Mutating a nanobody against a Rhodocyclales anti-sigma factor antagonist

Target, an anti-sigma factor antagonist from Rhodocyclales: MSLDIARDDGQIRVRFSDELNIYTAAAVKDALLALPADGTPCRLDLGDVIEIDCAGLQVVLAALRSLPASTLEACSTPVRDCFALCGLDALLPAAPTSSGAQ

Starting binder, a nanobody (VHH): QVQLVESGGGLVQPGRSLRLSCAASGYTYNIGYMAWYRQAPGKQRELVASINILLAAYYADSVKGRFTISRDNGKNTVYLQMNSLKPEDTAVYYCNVNGDDYWGQGTQVTVSS

Here is the predicted structure of the unmutated complex.
Amino acid sequence: MSLDIARDDGQIRVRFSDELNIYTAAAVKDALLALPADGTPCRLDLGDVIEIDCAGLQVVLAALRSLPASTLEACSTPVRDCFALCGLDALLPAAPTSSGAQ
Amino acid sequence: QVQLVESGGGLVQPGRSLRLSCAASGYTYNIGYMAWYRQAPGKQRELVASINILLAAYYADSVKGRFTISRDNGKNTVYLQMNSLKPEDTAVYYCNVNGDDYWGQGTQVTVSS
Repeated sequence: MSLDIARDDGQIRVRFSDELNIYTAAAVKDALLALPADGTPCRLDLGDVIEIDCAGLQVVLAALRSLPASTLEACSTPVRDCFALCGLDALLPAAPTSSGAQ
Repeated sequence: QVQLVESGGGLVQPGRSLRLSCAASGYTYNIGYMAWYRQAPGKQRELVASINILLAAYYADSVKGRFTISRDNGKNTVYLQMNSLKPEDTAVYYCNVNGDDYWGQGTQVTVSS
């Protein structure tokens, strides 16, 4: 599991890679809880997540609940399928296109 | 084309209330993050309140307990209920979507006796 956190133009970008599951969830949660909850925009990029389970989903939801300026910027197919299975489709961003964040 | 239209500002006496609205058009999906900023003359634009898709809300210390942010996810519209207004709340208020560097005209709020 790779977690890349960058600060750019007064925003925080968090890129998740590889597995977001029961084995990685605690470390990812700890890293996200260290982020400021001070209204700084925080974009959560799940576009490179190849596997997610219930523990991983709970971490994403906890992040959205605790970081009021957070958004889901991108979601990979496994992530989108997990949200859909759990009835949370309304939280998903638009399907990815060739253009990144602008 | 994306468009942000703020409304609801005005001139009011201290202690009164105003409700601001911002409609975000040109989006074809739910907006994850909406916020209100304000800018007084000669000051930097500052975050007033934010709300995300799960309705988690943040408030600047200067407005906690007086202002309430809300949103209608079906309409991509964010609101700011401003109670117990003070002269220090005088500013142009802007809404913002997803932290983008795109700003509309804003709506003027003036609190004066």

The site spans helices, strands and loops of the target. In the binder's CDR1, Y29 rests on target A94, N30 hydrogen-bonds to the backbone of target A90, and Y33 lies on target A69 and T71. In CDR2, N52 bonds to the target backbone at L64, L67 and P68, I53 and L54 cover a helical patch formed by target L64 and L91, A56 meets target R65 and P68, and Y58 lies across target loop residues D38, G39 and P68. Framework L47 touches target G39, and the backbone of G99 in CDR3 bonds to target Q11.

Numbering is sequential along each chain and follows no antibody scheme. However plausible they look, all structures and binding effects here are predictions, not measurements. Each step mutates the incumbent, the best design so far.

Step 1 makes a double change to the binder, G32Y/Y58V, and predicted binding improves. G32 in CDR1 only grazes target S70 and T71, whereas Y32 lies against T71, L72 and L91 and hydrogen-bonds to the L91 backbone. V58 keeps target D38 and P68 but gives up G39. Elsewhere, binder Y33 gains target S70, N52 loses its bonds to target L67 and P68, and A56 leaves P68. The new ring plausibly fills vacant space, though this step cannot divide the credit. Both mutations are carried forward.

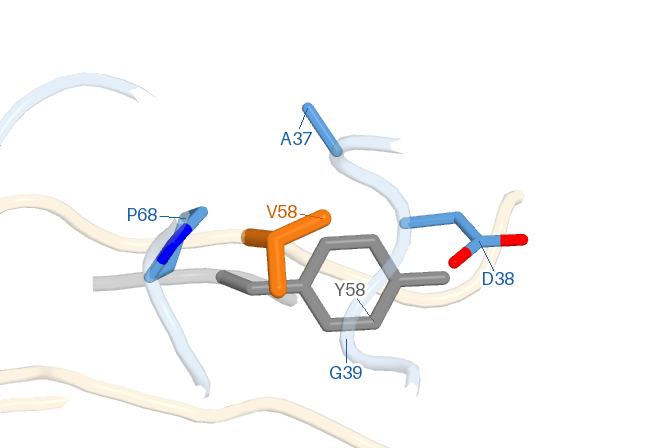
Y58V, with the old side chain in gray, the new one in orange, and target A37, D38, G39 and P68 in blue. The close-ups each come from a single predicted structure, whose polar contacts are dashed; the description keeps to bonds found in a majority of the models.

Step 2 turns to Y32L, and predicted binding gets far worse. The variant cannot be placed reliably on the target. Leucine is hydrophobic, but it lacks the flat ring that meets target T71, L72 and L91, and it has no hydroxyl to offer the backbone. Either loss could matter. Y32 stays.

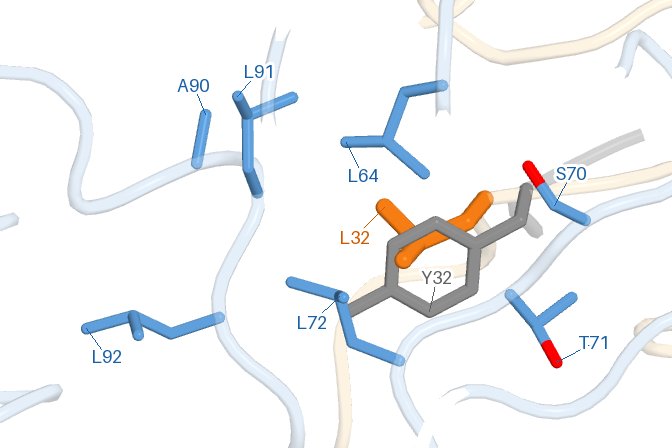
Y32L among target L64, T71, L72 and L91.

In step 3, modeling suggests that with N30Y the binder loses much of its affinity. In the incumbent, N30 hydrogen-bonds to the backbone of target A90 and L92, where a helix gives way to a loop. The variant has no trustworthy bound structure, perhaps because a rigid aromatic ring fits poorly there. The mutation is dropped.

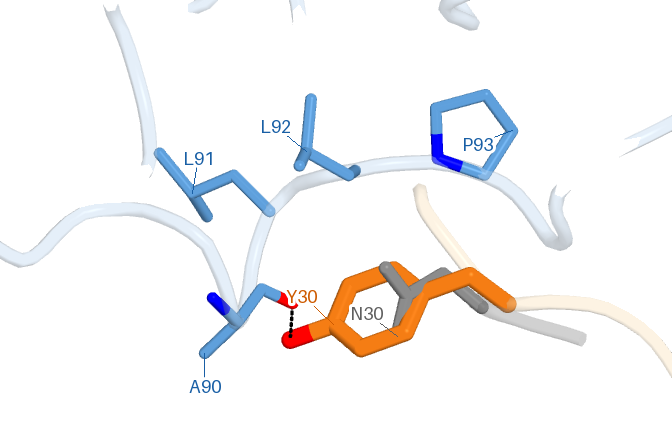
N30Y beside target A90, L91, L92 and P93.

Step 4, Y32A/L54E: probably a far worse binder, by prediction. No convincing complex emerges. Alanine removes the ring that contacts target T71, L72 and L91, while glutamate brings a charge to where L54 touches target L64 and R65. Both could erode hydrophobic contact, and their effects cannot be separated. Neither is kept.

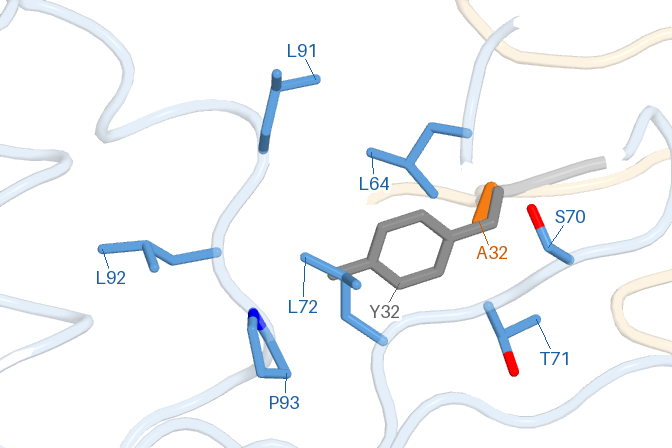
Y32A, laid onto the earlier design's pose, near target T71, L72 and L91.

Step 5 changes the binder by Y29F/D100W, and the predicted outcome is a decline. Either ring at position 29 only brushes target A94. D100 has marginal contact with target R43, and W100 finds no lasting partner. Binder Y33 also loses target S70, and the N98 backbone loses its bond to target R43. The cost may lie in these indirect losses. The incumbent stands.

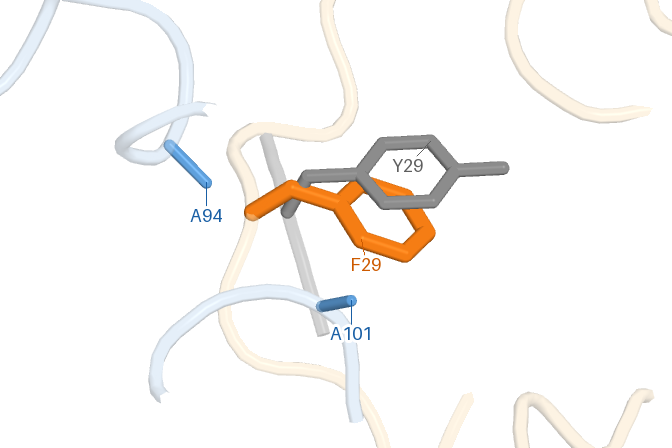
Y29F with target A94 and A101.

When it comes to Y33V/N52F in step 6, modeled binding gets far worse. Y33 normally covers target A69, S70 and T71, while N52 bonds to the backbone of target L64 and leans on P68. The pair shrinks one side chain and replaces the other's amide with a bulky ring. Either might explain why the binder's placement becomes uncertain, and both are discarded.

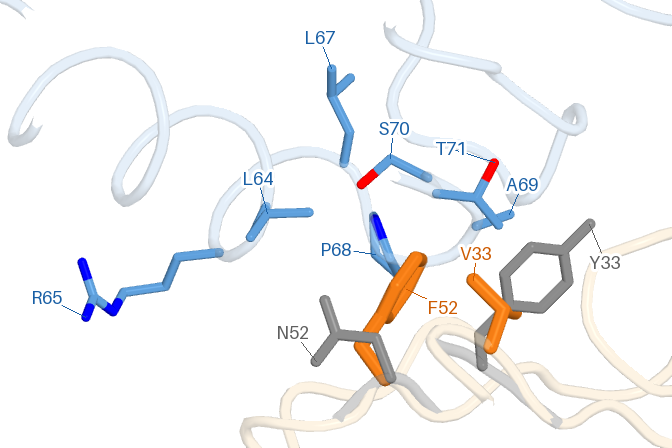
N52F and Y33V, laid onto the earlier design's pose, with target L64, P68, A69, S70 and T71.

For step 7, modeling suggests that V58L/G99Y costs the binder a great deal of affinity. V58 sits against target D38 and P68, and G99 lies at the fringe of target Q11 and R43. Both mutations add bulk, and losing glycine also restricts the CDR3 backbone. With no dependable structure, crowding is only a guess. The incumbent is unchanged.

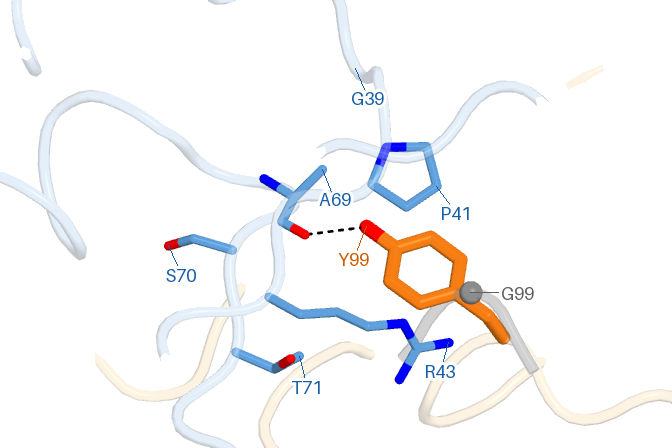
G99Y near target P41, R43, A69 and T71.

Step 8, N98Y/D100Q: expected to be a far worse binder. In the incumbent, N98 touches target T71 and bonds through its backbone to target R43, with binder D100 close by. A large ring might displace that backbone, and glutamine removes a negative charge near the arginine. The variant settles into no clear binding mode and is set aside.

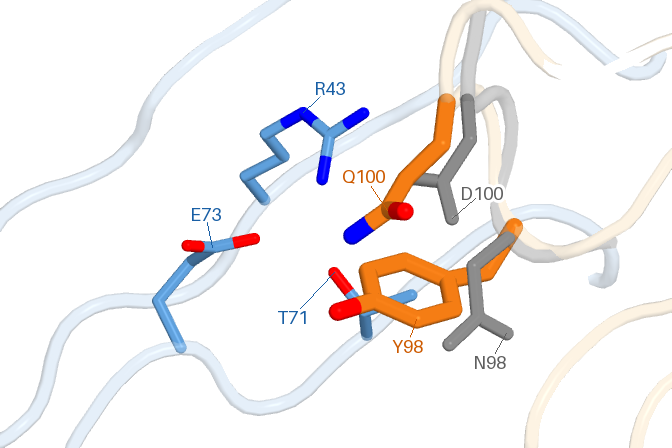
N98Y and D100Q, laid onto the earlier design's pose, with target R43, T71 and E73.

Step 9 introduces A56G, and the result is a large decline in predicted binding. The alanine methyl rests against R65 on a target helix. Glycine removes it and may loosen CDR2, although so small a contact does not by itself explain why the complex becomes unreliable. A56 stays.

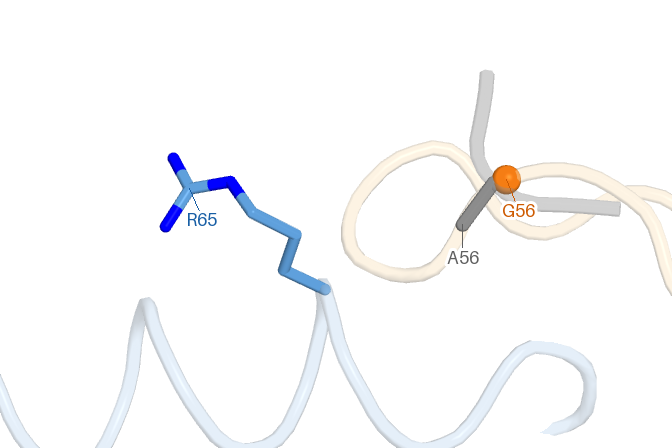
A56G, laid onto the earlier design's pose, beside target R65.

With Y33R in step 10, computed binding gets far worse, and no credible arrangement is found. Tyrosine lays a broad face over target A69, S70 and T71, where a loop runs into a strand. A flexible, positively charged side chain is probably a poor substitute for that face. The mutation is rejected.

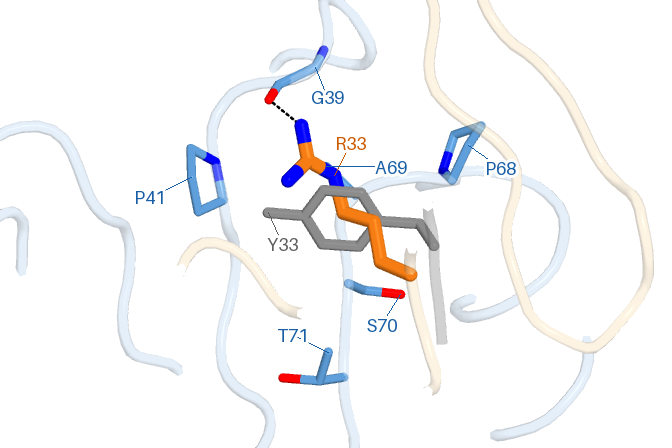
Y33R with target P41, A69, S70 and T71.

In step 11, modeling suggests that upon A56W the binder loses affinity heavily. The largest side chain replaces the methyl next to target R65, and the binder can no longer be positioned with confidence. Since glycine also fares badly, this position may need a side chain yet have room for only a small one. Alanine is retained.

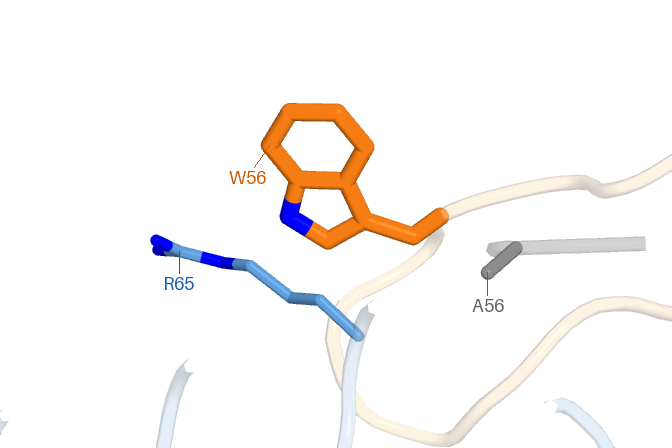
A56W beside target R65.

Step 12, N30L: predicted to be a better binder. The hydrogen bonds from asparagine to the backbone of target A90 and L92 give way to nonpolar contact with target L91. Such bonds can be worth little where water competes for them, and leucine may extend the hydrophobic cluster that binder Y32 and I53 form around target L91. L30 joins the incumbent.

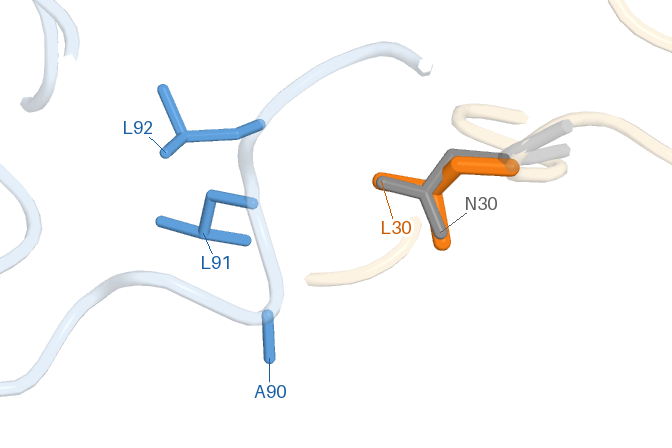
N30L with target A90, L91 and L92.

Step 13 makes the change Y33F, and the outcome for predicted binding is an improvement. The ring keeps target A69, S70 and T71 and adds P41, while binder D100 gains a salt bridge with target R43. The hydroxyl appears dispensable, and removing it may let the ring settle against the nonpolar proline. F33 is carried forward.

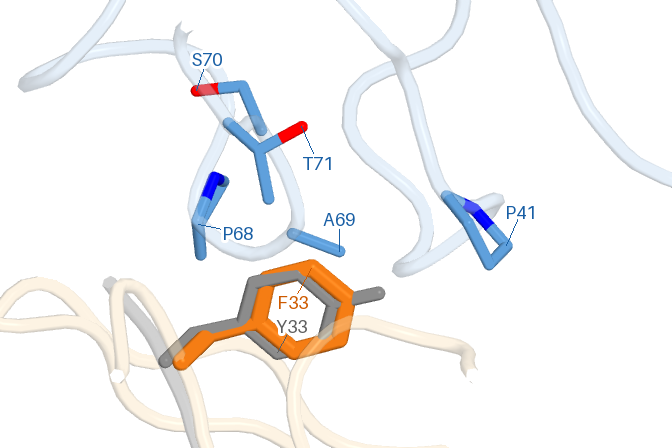
Y33F among target P41, P68, A69, S70 and T71.

As for Y32E in step 14, modeled binding gets far worse, leaving no well-defined complex. Glutamate removes the ring and would put a negative charge near target L72 and L91, where shedding water is likely to be costly. Read with Y32L, this suggests that neither polarity nor hydrophobicity alone replaces tyrosine. Y32 remains.

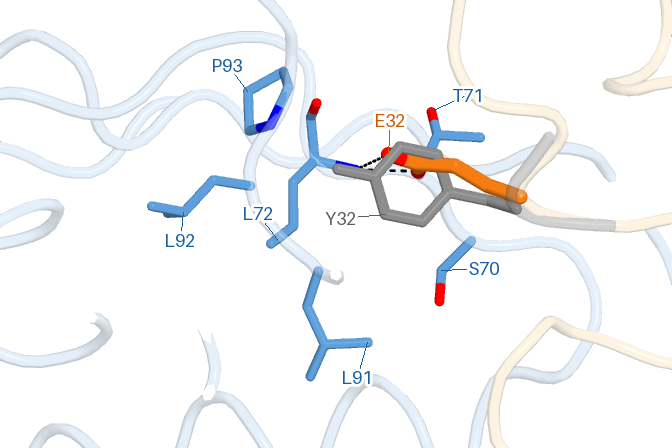
Y32E near target S70, T71, L72 and L91.

In step 15, modeling suggests that with the reversion V58Y the binder loses affinity. Tyrosine keeps valine's contacts with target D38 and P68, regains G39 and hydrogen-bonds to the D38 backbone. These added contacts do not explain the decline, and they show that touching more of the target need not help. V58 stays.

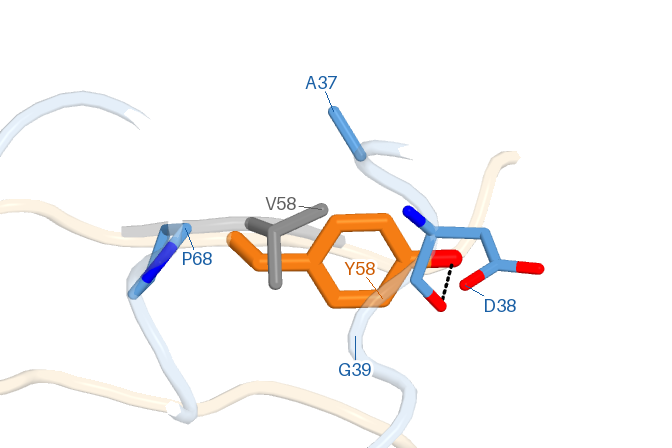
V58Y with target A37, D38, G39 and P68.

Step 16, S50V: probably a better binder, as modeled. Serine in CDR2 hardly reaches target P68 and A69, whereas valine sits against both. Proline and alanine present nonpolar side chains, so a branched hydrocarbon plausibly fills the gap better than a small hydroxyl group does. V50 enters the incumbent.

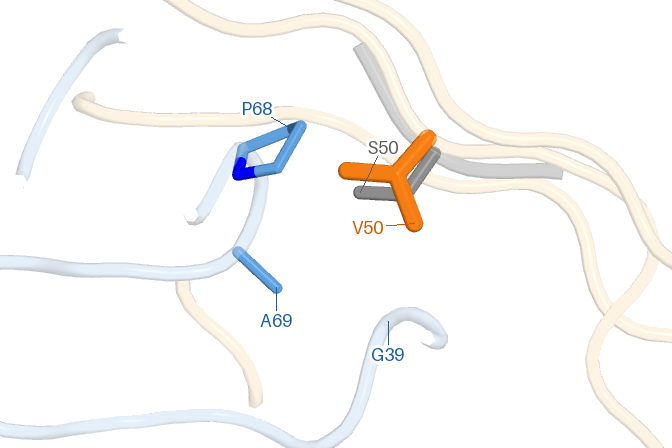
S50V beside target G39, P68 and A69.

Step 17 applies N52F on its own, and predicted binding declines steeply. The bound geometry becomes uncertain. Phenylalanine cannot supply the side-chain hydrogen bond to the backbone of target L64, and it may be too large beside target P68. This mutation could therefore account for step 6, leaving the effect of Y33V unknown. N52 is kept.

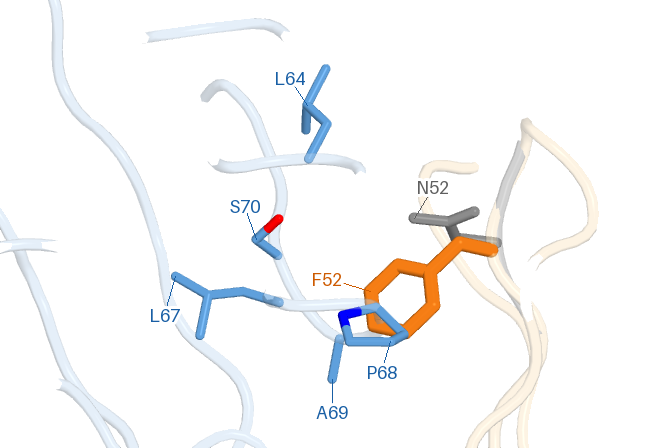
N52F, laid onto the earlier design's pose, with target L64, L67, P68, A69 and S70.

Step 18 turns to the reversion L30N, and predicted binding stays about where it was. Contact with target L91 is traded back for hydrogen bonds to the A90 and L92 backbone. The advantage of leucine in step 12 is not evident with F33 and V50 present, so it may depend on the rest of the binder. The incumbent keeps L30.

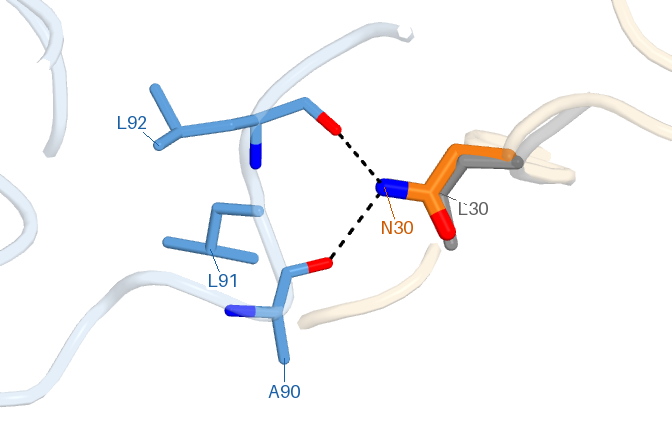
L30N with target A90, L91 and L92.

For step 19, modeling suggests that upon L30R/V58Y the binder roughly retains its affinity. In place of leucine's contact with target L91, R30 touches A90 and bonds to the A90 and L92 backbone. Y58 adds target A37 and G39 to D38 and P68, and binder N52 gains a bond to the P68 backbone. Arginine might offset the tyrosine penalty of step 15, but the incumbent has also changed since then. Neither mutation is adopted.

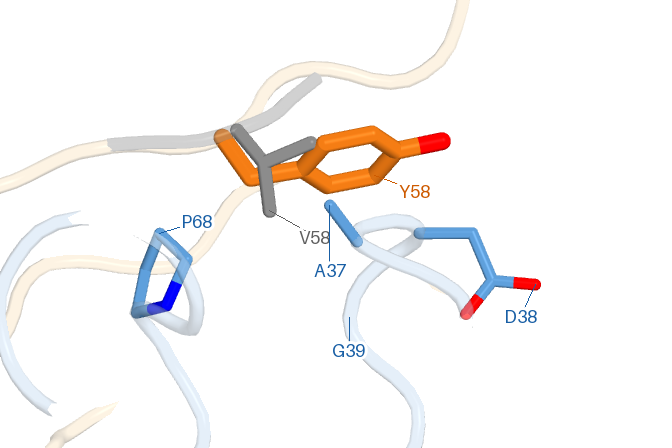
V58Y near target A37, D38, G39 and P68.

The best design overall is the incumbent from step 16, carrying N30L/G32Y/Y33F/S50V/Y58V. It is predicted to bind far better than the start, and its interface is modeled with confidence.

Its sequence: QVQLVESGGGLVQPGRSLRLSCAASGYTYLIYFMAWYRQAPGKQRELVAVINILLAAVYADSVKGRFTISRDNGKNTVYLQMNSLKPEDTAVYYCNVNGDDYWGQGTQVTVSS

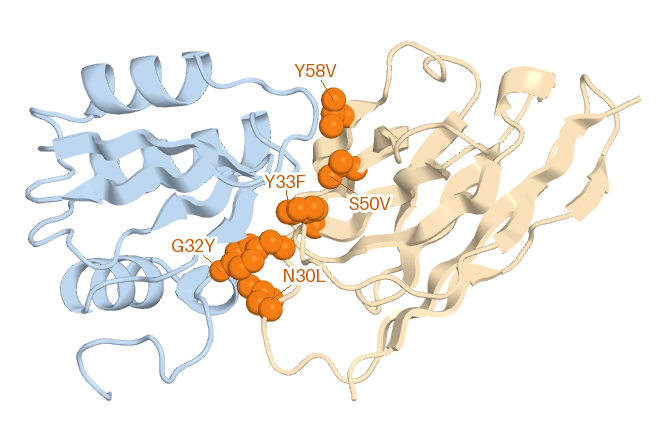
The whole final complex, with the target in pale blue, the binder in pale orange, and side chains that differ from the start as orange spheres.

Against this target, the predictions favor neighboring aromatic rings in CDR1. Binder position 32 does best with tyrosine, which spans target T71, L72 and L91 and bonds to the L91 backbone. Position 33 does best with phenylalanine, over target P41 and A69 to T71. Position 30 is more permissive: leucine against target L91 and asparagine bonded to the nearby backbone end up about equal.

In CDR2 they favor compact side chains around target P68, namely valine at 50 and 58, alanine at 56, and asparagine at 52 for its bond to the target L64 backbone. Binder I53 and L54 supply hydrophobic contact with target L91 and L64, and L47 touches target G39. CDR3 holds target R43 and Q11 through backbone bonds from N98 and G99, with a salt bridge from D100 to R43. These supporting positions are never mutated alone, so their individual needs are less certain.

The predictions argue against leucine or glutamate at binder position 32, arginine at 33, glycine at 56, and large rings at 30, 52 or 56. Tyrosine at 58 brings no predicted gain despite its wider contact, and every pair of mutations that puts an aromatic residue at 98, 99 or 100 is predicted to weaken binding.